# Side-chain changes in a minibinder against precorrin-2 dehydrogenase

The target is precorrin-2 dehydrogenase from Eubacteriales, possibly a single domain of the enzyme. The binder is a 63-residue helical miniprotein.

Target sequence: MYKDSRENIHREEQLEYIMLSLLSNKINVLIIGGGEASLIKTKTFLNGGCNVTVVAKEFLEDFKNLQSNRLHIIKGEYDESLLNDCHIVILAIGDSEKINEVKKHCDKRCKIYINCKDYKDGMGAVPINIKSEEAIIGINTLKGNPKALKMMSNDFKDKLKSYDKFIKTTSIIRNNAKKFKDKKKEILNFIVCNDFKDVIEKGMGKTLLKLFYEDELVDELFKD

Starting binder: DDEEEFDEELDEYVEFLAEEDPDVDEDELRKILRRLIKRRSNGNFKVNMKYLRRLLRRFRRRR

Backbone model:
Amino acid sequence: MYKDSRENIHREEQLEYIMLSLLSNKINVLIIGGGEASLIKTKTFLNGGCNVTVVAKEFLEDFKNLQSNRLHIIKGEYDESLLNDCHIVILAIGDSEKINEVKKHCDKRCKIYINCKDYKDGMGAVPINIKSEEAIIGINTLKGNPKALKMMSNDFKDKLKSYDKFIKTTSIIRNNAKKFKDKKKEILNFIVCNDFKDVIEKGMGKTLLKLFYEDELVDELFKD
Amino acid sequence: DDEEEFDEELDEYVEFLAEEDPDVDEDELRKILRRLIKRRSNGNFKVNMKYLRRLLRRFRRRR
């Protein structure tokens, strides 16, 4: 059937995303709207560490519970000049004419915009961000399946947490191995594996590594 | 040969760890360590026999 050359069928089956890790303290987000969708996205970007400006004529009372030096509230109407200092625009309004106006302003300025109600009407969607002490992953389903994504997120968080000790330990070793340039690559190739992760989890990483390397070298590798 | 001697001494070490820590799965740890040894052996490494013998002397005093 997909021997049919109709573009609508192929375009619907080939939706693609690209993921970026952004340094949040350098990212300015403009959120347009003061309702529930705006409140949720405001919390999301503030929790991620972004600088957030929210503009609306009216706001839900729960906005008063937000306490952050990275949050700027503007009670009023959206104005095109608000785009001057933002990188990302979140459309959390229902007015189609206003949405189209903002999209045109963003396109002219190459700003990234996301429509909270319809990700296909914007440039993307905000992924679920799953964070541990040492790592972060962002997840979307390719065809929109929020219940499946929610079910996955708890399992992925547990799995990510299970790597924290390994990541921390091997990061310390990697940094200290800079002093031993001729051995650094070989050491890292040896220790970055599931078996050594298991040994670290058992509390035996340093002791076991001494089976393979001189005591003095291993002591240097594990210095914190 | 040196690899066989190491394997025998490693088995003794694993048995000692299992006696000292009831949470240690002896068979699992042995398999992990043997895989790590194989992972290294293709790289022309030498096992630190000095360290292992030091540990075994501690274990022999208990036995």

The site is a largely helical stretch near the target's C-terminus. It presents hydrophobic Phe190, Met204, Leu208, Leu211 and Phe212 alongside charged Glu186, Asp195, Lys202 and Asp215. All structures and outcomes here are model predictions, and experiments might show otherwise.

Changes always refer to binder residues. Each mutant is compared with its parent, the best design up to that point, beginning with the starting binder.

## Arg39→Trp + Asn48→Phe

Predicted engagement of the target wanes, and no reliable pose emerges. In the parent, helix 2 residue Arg39 hydrogen-bonds to the backbone of target Asn189 and Phe190, while Asn48 in helix 3 only grazes the target. Tryptophan probably cannot reproduce arginine's bonding, although either change could be responsible. The parent is kept.

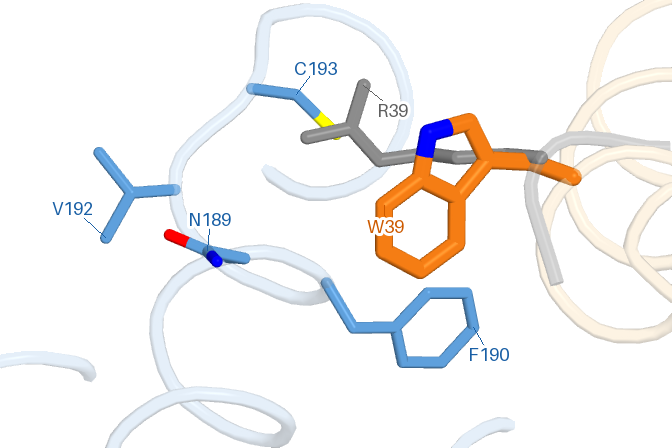
Arg39→Trp near target Asn189, Phe190, Val192 and Cys193, with the old side chain gray, the new one orange and target residues blue. Dashes in these pictures mark polar contacts in a single prediction; some don't hold up in repeat predictions, and the text doesn't count them.

## Leu36→Lys + Arg40→Ser

These helix 2 changes leave a weaker predicted binder with an uncertain pose, and are dropped. Leu36 lies against target Phe190, Asp195 and Phe212, and Arg40 forms a salt bridge with target Glu186 and a hydrogen bond with Tyr213. Lysine would bring charge to an aromatic patch, and serine is probably too short to replace arginine.

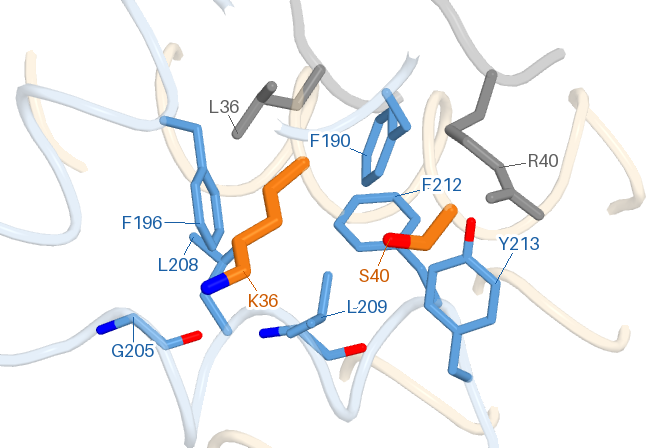
Leu36→Lys + Arg40→Ser, laid onto the parent's pose, near target Phe190, Leu208, Phe212 and Tyr213.

## Arg35→Tyr + Asn48→Asp

The computed effect is reduced engagement, without a dependable pose. Tyrosine cannot keep the salt bridge between Arg35, in helix 2, and target Asp195. Aspartate at position 48 may also be poorly suited to the nearby target Leu211 and Phe212. Neither change is retained.

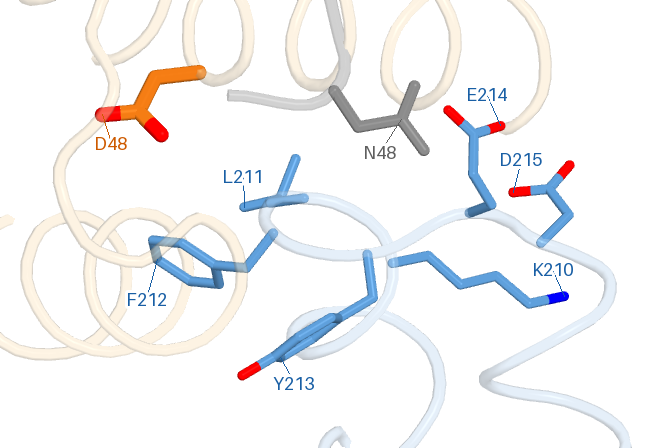
Asn48→Asp, laid onto the parent's pose, beside the target segment from Lys210 to Asp215.

## Arg35→Asn + Leu36→Ala

This mutant is expected to lose affinity, and its placement is unresolved. Asparagine removes the charge facing target Asp195, and alanine removes most of the side chain that meets target Phe190 and Phe212. Either loss could weaken the hold of helix 2, and the parent stands.

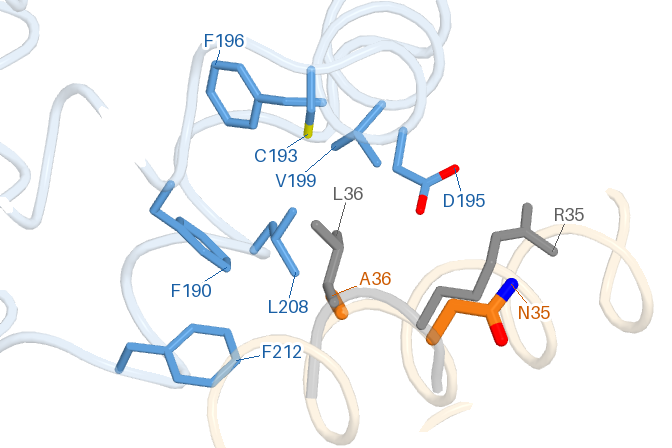
Arg35→Asn + Leu36→Ala near target Phe190, Asp195 and Phe212.

## Arg35→His + Arg54→Ile

With these changes, the binder is predicted to underperform the parent and cannot be placed with confidence. Histidine is shorter than arginine and mostly neutral, making it a poor partner for target Asp195. Isoleucine cannot form the salt bridge from helix 3 to target Asp215. Both arginines stay.

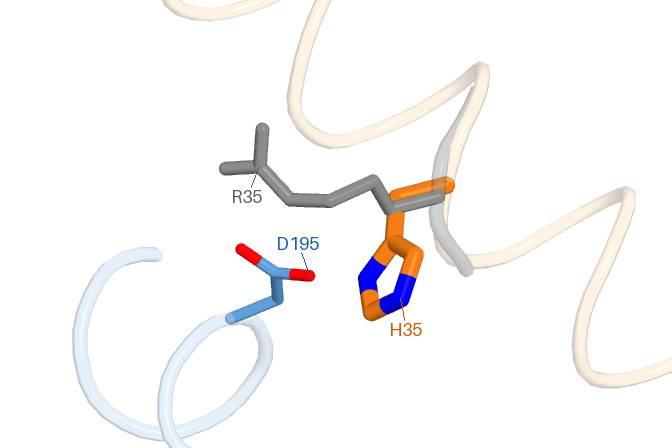
Arg35→His beside target Asp195.

## Leu17→Trp + Leu36→Ile

The modelled complex becomes less stable, with no trustworthy pose, so the pair is discarded. Leu17 in helix 1 rests against target Met204, where tryptophan may be too bulky. Isoleucine keeps position 36 hydrophobic, but its branching near the backbone may fit target Phe190 and Phe212 less well.

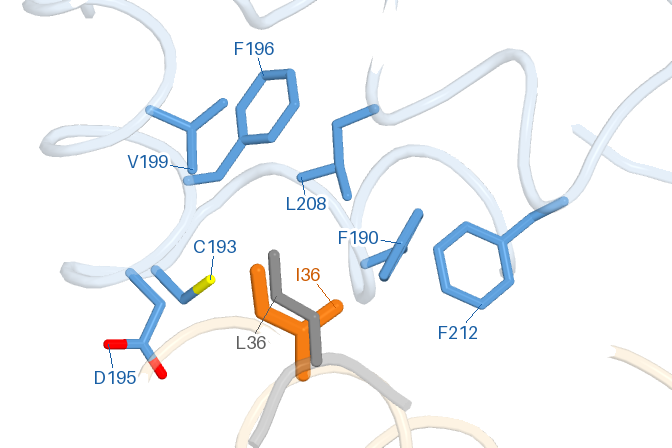
Leu36→Ile near target Phe190, Asp195, Phe196 and Phe212.

## Asp21→Tyr + Phe59→Leu

Predicted engagement intensifies, and this mutant becomes the parent. Asp21, in a loop, has no steady target contact, whereas Tyr21 lays its ring against target Met204 and hydrogen-bonds to Thr207. Position 59 in helix 3 makes no steady contact with either side chain, and binder Tyr51 loses its contact with target Leu211. Tyrosine is the likelier source of the gain, though it is not tested alone.

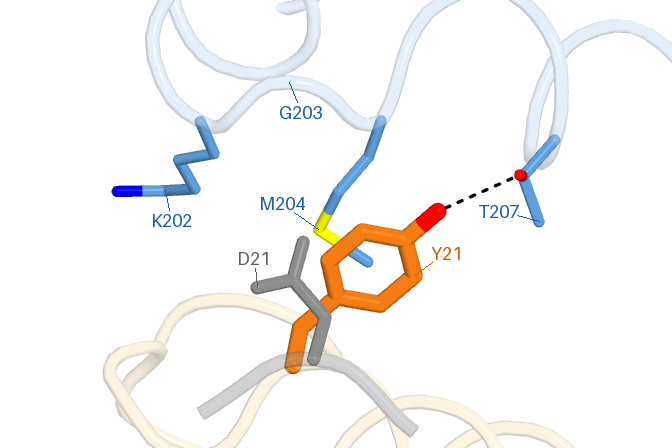
Asp21→Tyr near target Lys202, Met204 and Thr207, with the old binder laid onto the new pose.

## Tyr21→Ile + Arg39→Asp

The result is a far weaker predicted binder that lacks a credible pose. Isoleucine has neither the ring that meets target Met204 nor the hydroxyl for Thr207. Aspartate cannot donate Arg39's hydrogen bonds to the target backbone, which in this parent also involve Val192. Both changes are rejected.

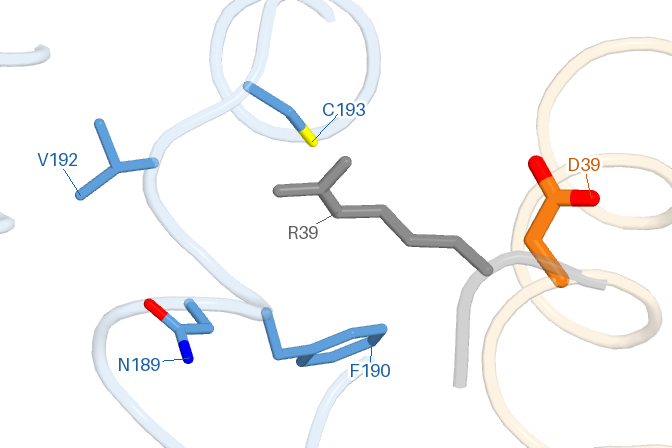
Arg39→Asp near target Asn189, Phe190, Val192 and Cys193.

## Val24→Glu + Leu33→Val

Computed engagement improves, and both changes are carried forward. Loop residue Val24 contacts target Lys202 and Met204; glutamate gives up Met204 but forms a salt bridge with Lys202. In helix 2, the smaller Val33 only brushes target Leu208 and Leu211, loosening Leu33's contact with Leu208, while binder Ile37 now reaches Leu211. The new charge pair plausibly outweighs the lost packing.

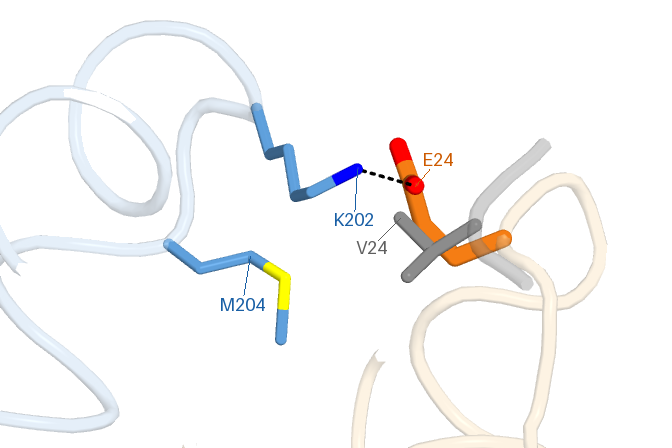
Val24→Glu beside target Lys202 and Met204.

## Arg40→Lys + Arg58→Lys

The mutant is predicted to lose affinity and is set aside. Lys40 keeps the salt bridge with target Glu186, and Lys58, in helix 3, keeps that with Asp215. However, position 40 no longer hydrogen-bonds to target Tyr213, and binder Glu28 loses its salt bridge with target Lys202. Preserving charge is apparently not enough.

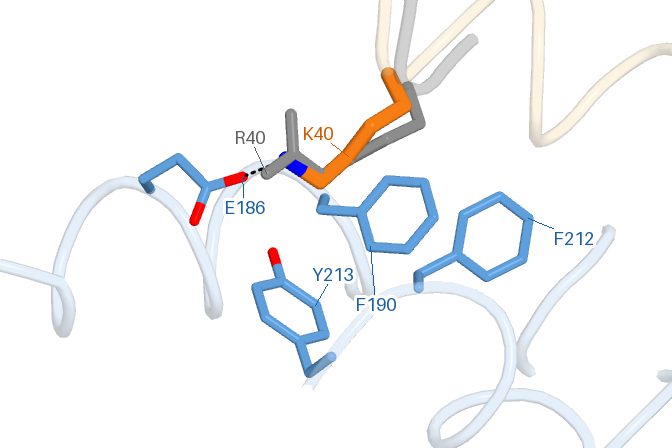
Arg40→Lys among target Glu186, Phe190, Phe212 and Tyr213.

## Glu20→Phe + Leu55→Arg

With this pair included, the binder is expected to fall far behind the parent, and its pose is undetermined. Glu20 in helix 1 only skims target Thr207, while Leu55 in helix 3 sits against target Leu211. A long, charged arginine may be hard to accommodate beside that leucine, but the phenylalanine could also contribute. The parent remains.

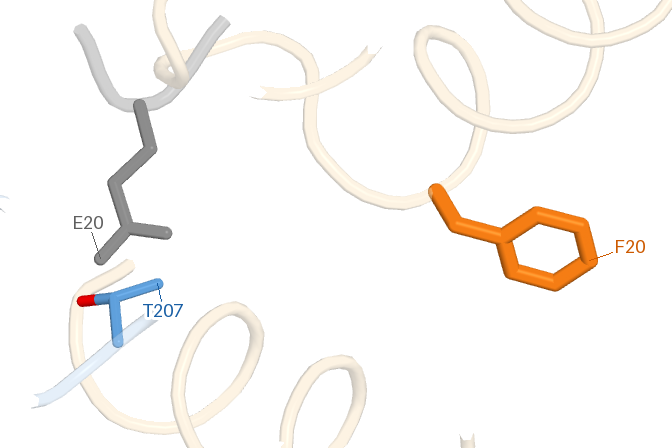
Glu20→Phe, laid onto the parent's pose, beside target Thr207.

## Leu29→Phe + Arg54→Met

The predicted complex is far less stable, and no convincing pose is found. Leu29 in helix 2 meets target Met204, where a rigid ring may cause crowding. In this parent, Arg54 hydrogen-bonds to the backbone of target Leu211 and Phe212, which a methionine side chain cannot do. Neither change is adopted.

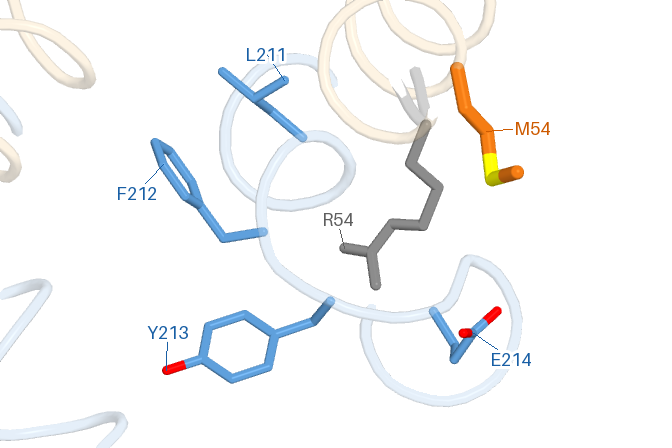
Arg54→Met, laid onto the parent's pose, near target Leu211, Phe212, Tyr213 and Glu214.

## Ile37→Val + Arg39→Lys

Modelled engagement wanes, so the parent is kept. Val37 in helix 2 retains target Phe212 but loses Leu211. Lys39 still contacts target Phe190 and Cys193 but makes none of arginine's backbone hydrogen bonds. Together with the tryptophan and aspartate mutants, this suggests that position 39 needs the guanidinium group.

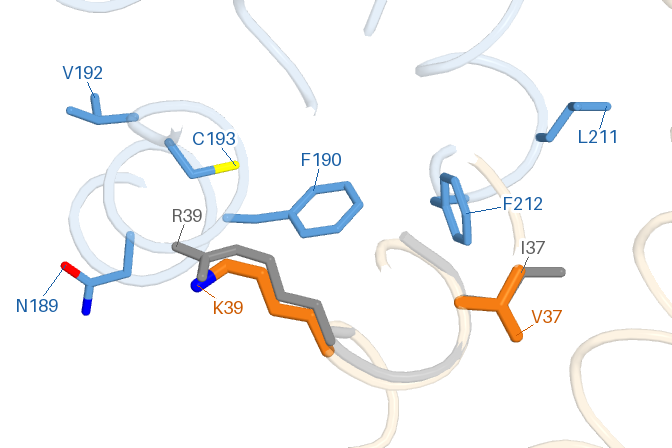
Ile37→Val + Arg39→Lys near target Asn189, Phe190, Val192, Cys193, Leu211 and Phe212.

## Ile37→Leu + Leu55→Gly

These changes yield a far stronger predicted binder, which becomes the parent. Leu37 keeps target Phe212 but, like valine, loses Leu211, and Gly55 has only marginal contact with Leu211. Meanwhile, binder Tyr51 regains Leu211, and binder Arg58 settles against target Lys210 and Asp215. Removing bulk at position 55 may let helix 3 seat better, consistent with the poor result for the mutant containing Arg55. The contacts do not fully explain the size of the gain.

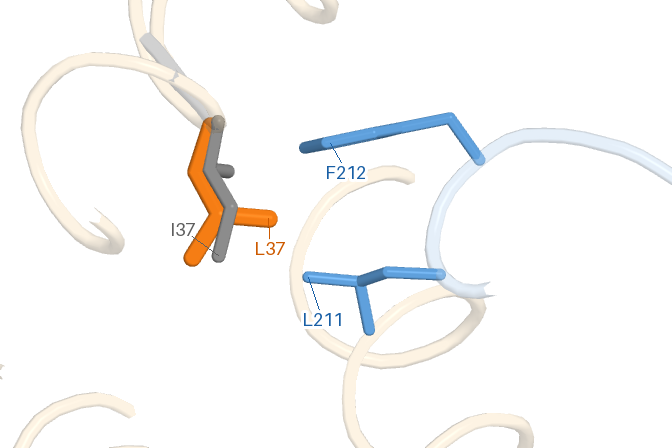
Ile37→Leu beside target Leu211 and Phe212.

## Glu20→Met + Arg40→Phe

Computed engagement is reduced, and the pair is dropped. Phe40 preserves contact with target Phe190, Phe212 and Tyr213 but forfeits the Glu186 salt bridge and the Tyr213 hydrogen bond. Met20 adds just a glancing contact with target Thr207, and binder Leu37 gains Leu211. These nonpolar contacts seem not to compensate for arginine's polar ones.

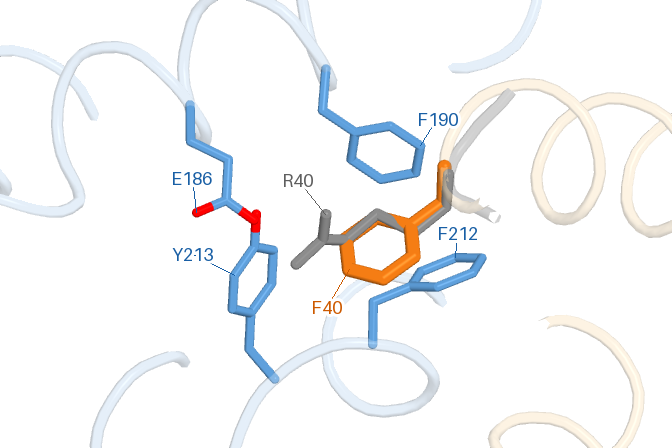
Arg40→Phe among target Glu186, Phe190, Phe212 and Tyr213.

## Glu15→Asp + Ala18→Ser

This mutant is expected to keep about the same affinity. Both positions lie in helix 1 and have no steady target contact before or after, which probably explains the tolerance. The parent is retained.

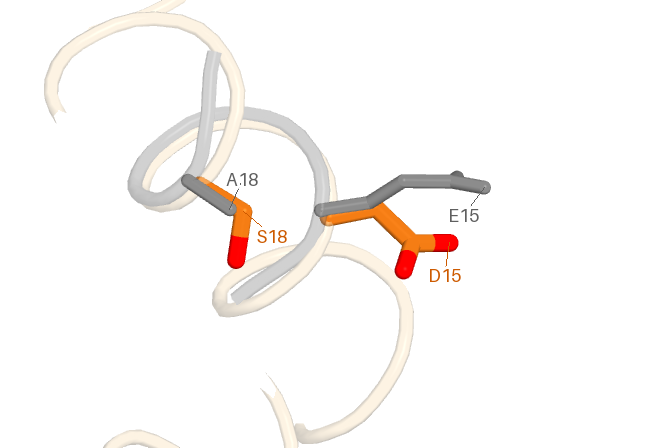
Glu15→Asp + Ala18→Ser, with no target residue close enough to be drawn.

## The resulting design and what the target favors

The best design carries Asp21→Tyr + Val24→Glu + Leu33→Val + Ile37→Leu + Leu55→Gly + Phe59→Leu. It is predicted to bind far better than the starting binder, and its interface is modelled with confidence.

Final binder: DDEEEFDEELDEYVEFLAEEYPDEDEDELRKIVRRLLKRRSNGNFKVNMKYLRRGLRRLRRRR

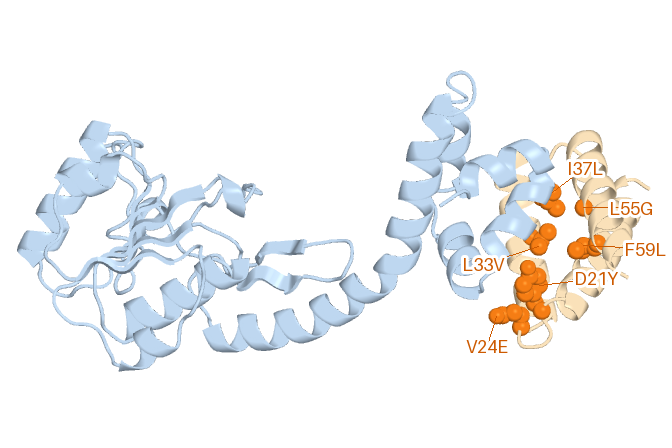
The final complex, with the target pale blue, the binder pale orange and side chains that differ from the start as orange spheres.

Because every mutant pairs two changes, preferences at single positions are inferences. The predictions favor a hydrophobic center, with binder Leu36 and Leu37 against target Phe212, Leu17 and Leu29 against Met204, Val33 against Leu208, and Tyr13 and Tyr51 against Leu211. In the binder's loop, they favor Tyr21 for target Met204 and Thr207, and Glu24 for target Lys202.

Around this center, they favor binder arginines: Arg35 for target Asp195, Arg39 for the backbone around Phe190, Arg40 for Glu186 and Tyr213, Arg54 for the Phe212 backbone, and Arg58 for Lys210 and Asp215. Position 55 fares best with glycine, at least alongside Leu37. The predictions argue against replacing these arginines, even with lysine at 39 or 40, against large rings at 17 or 29, against arginine at 55, and against altering the size, shape or charge of Leu36.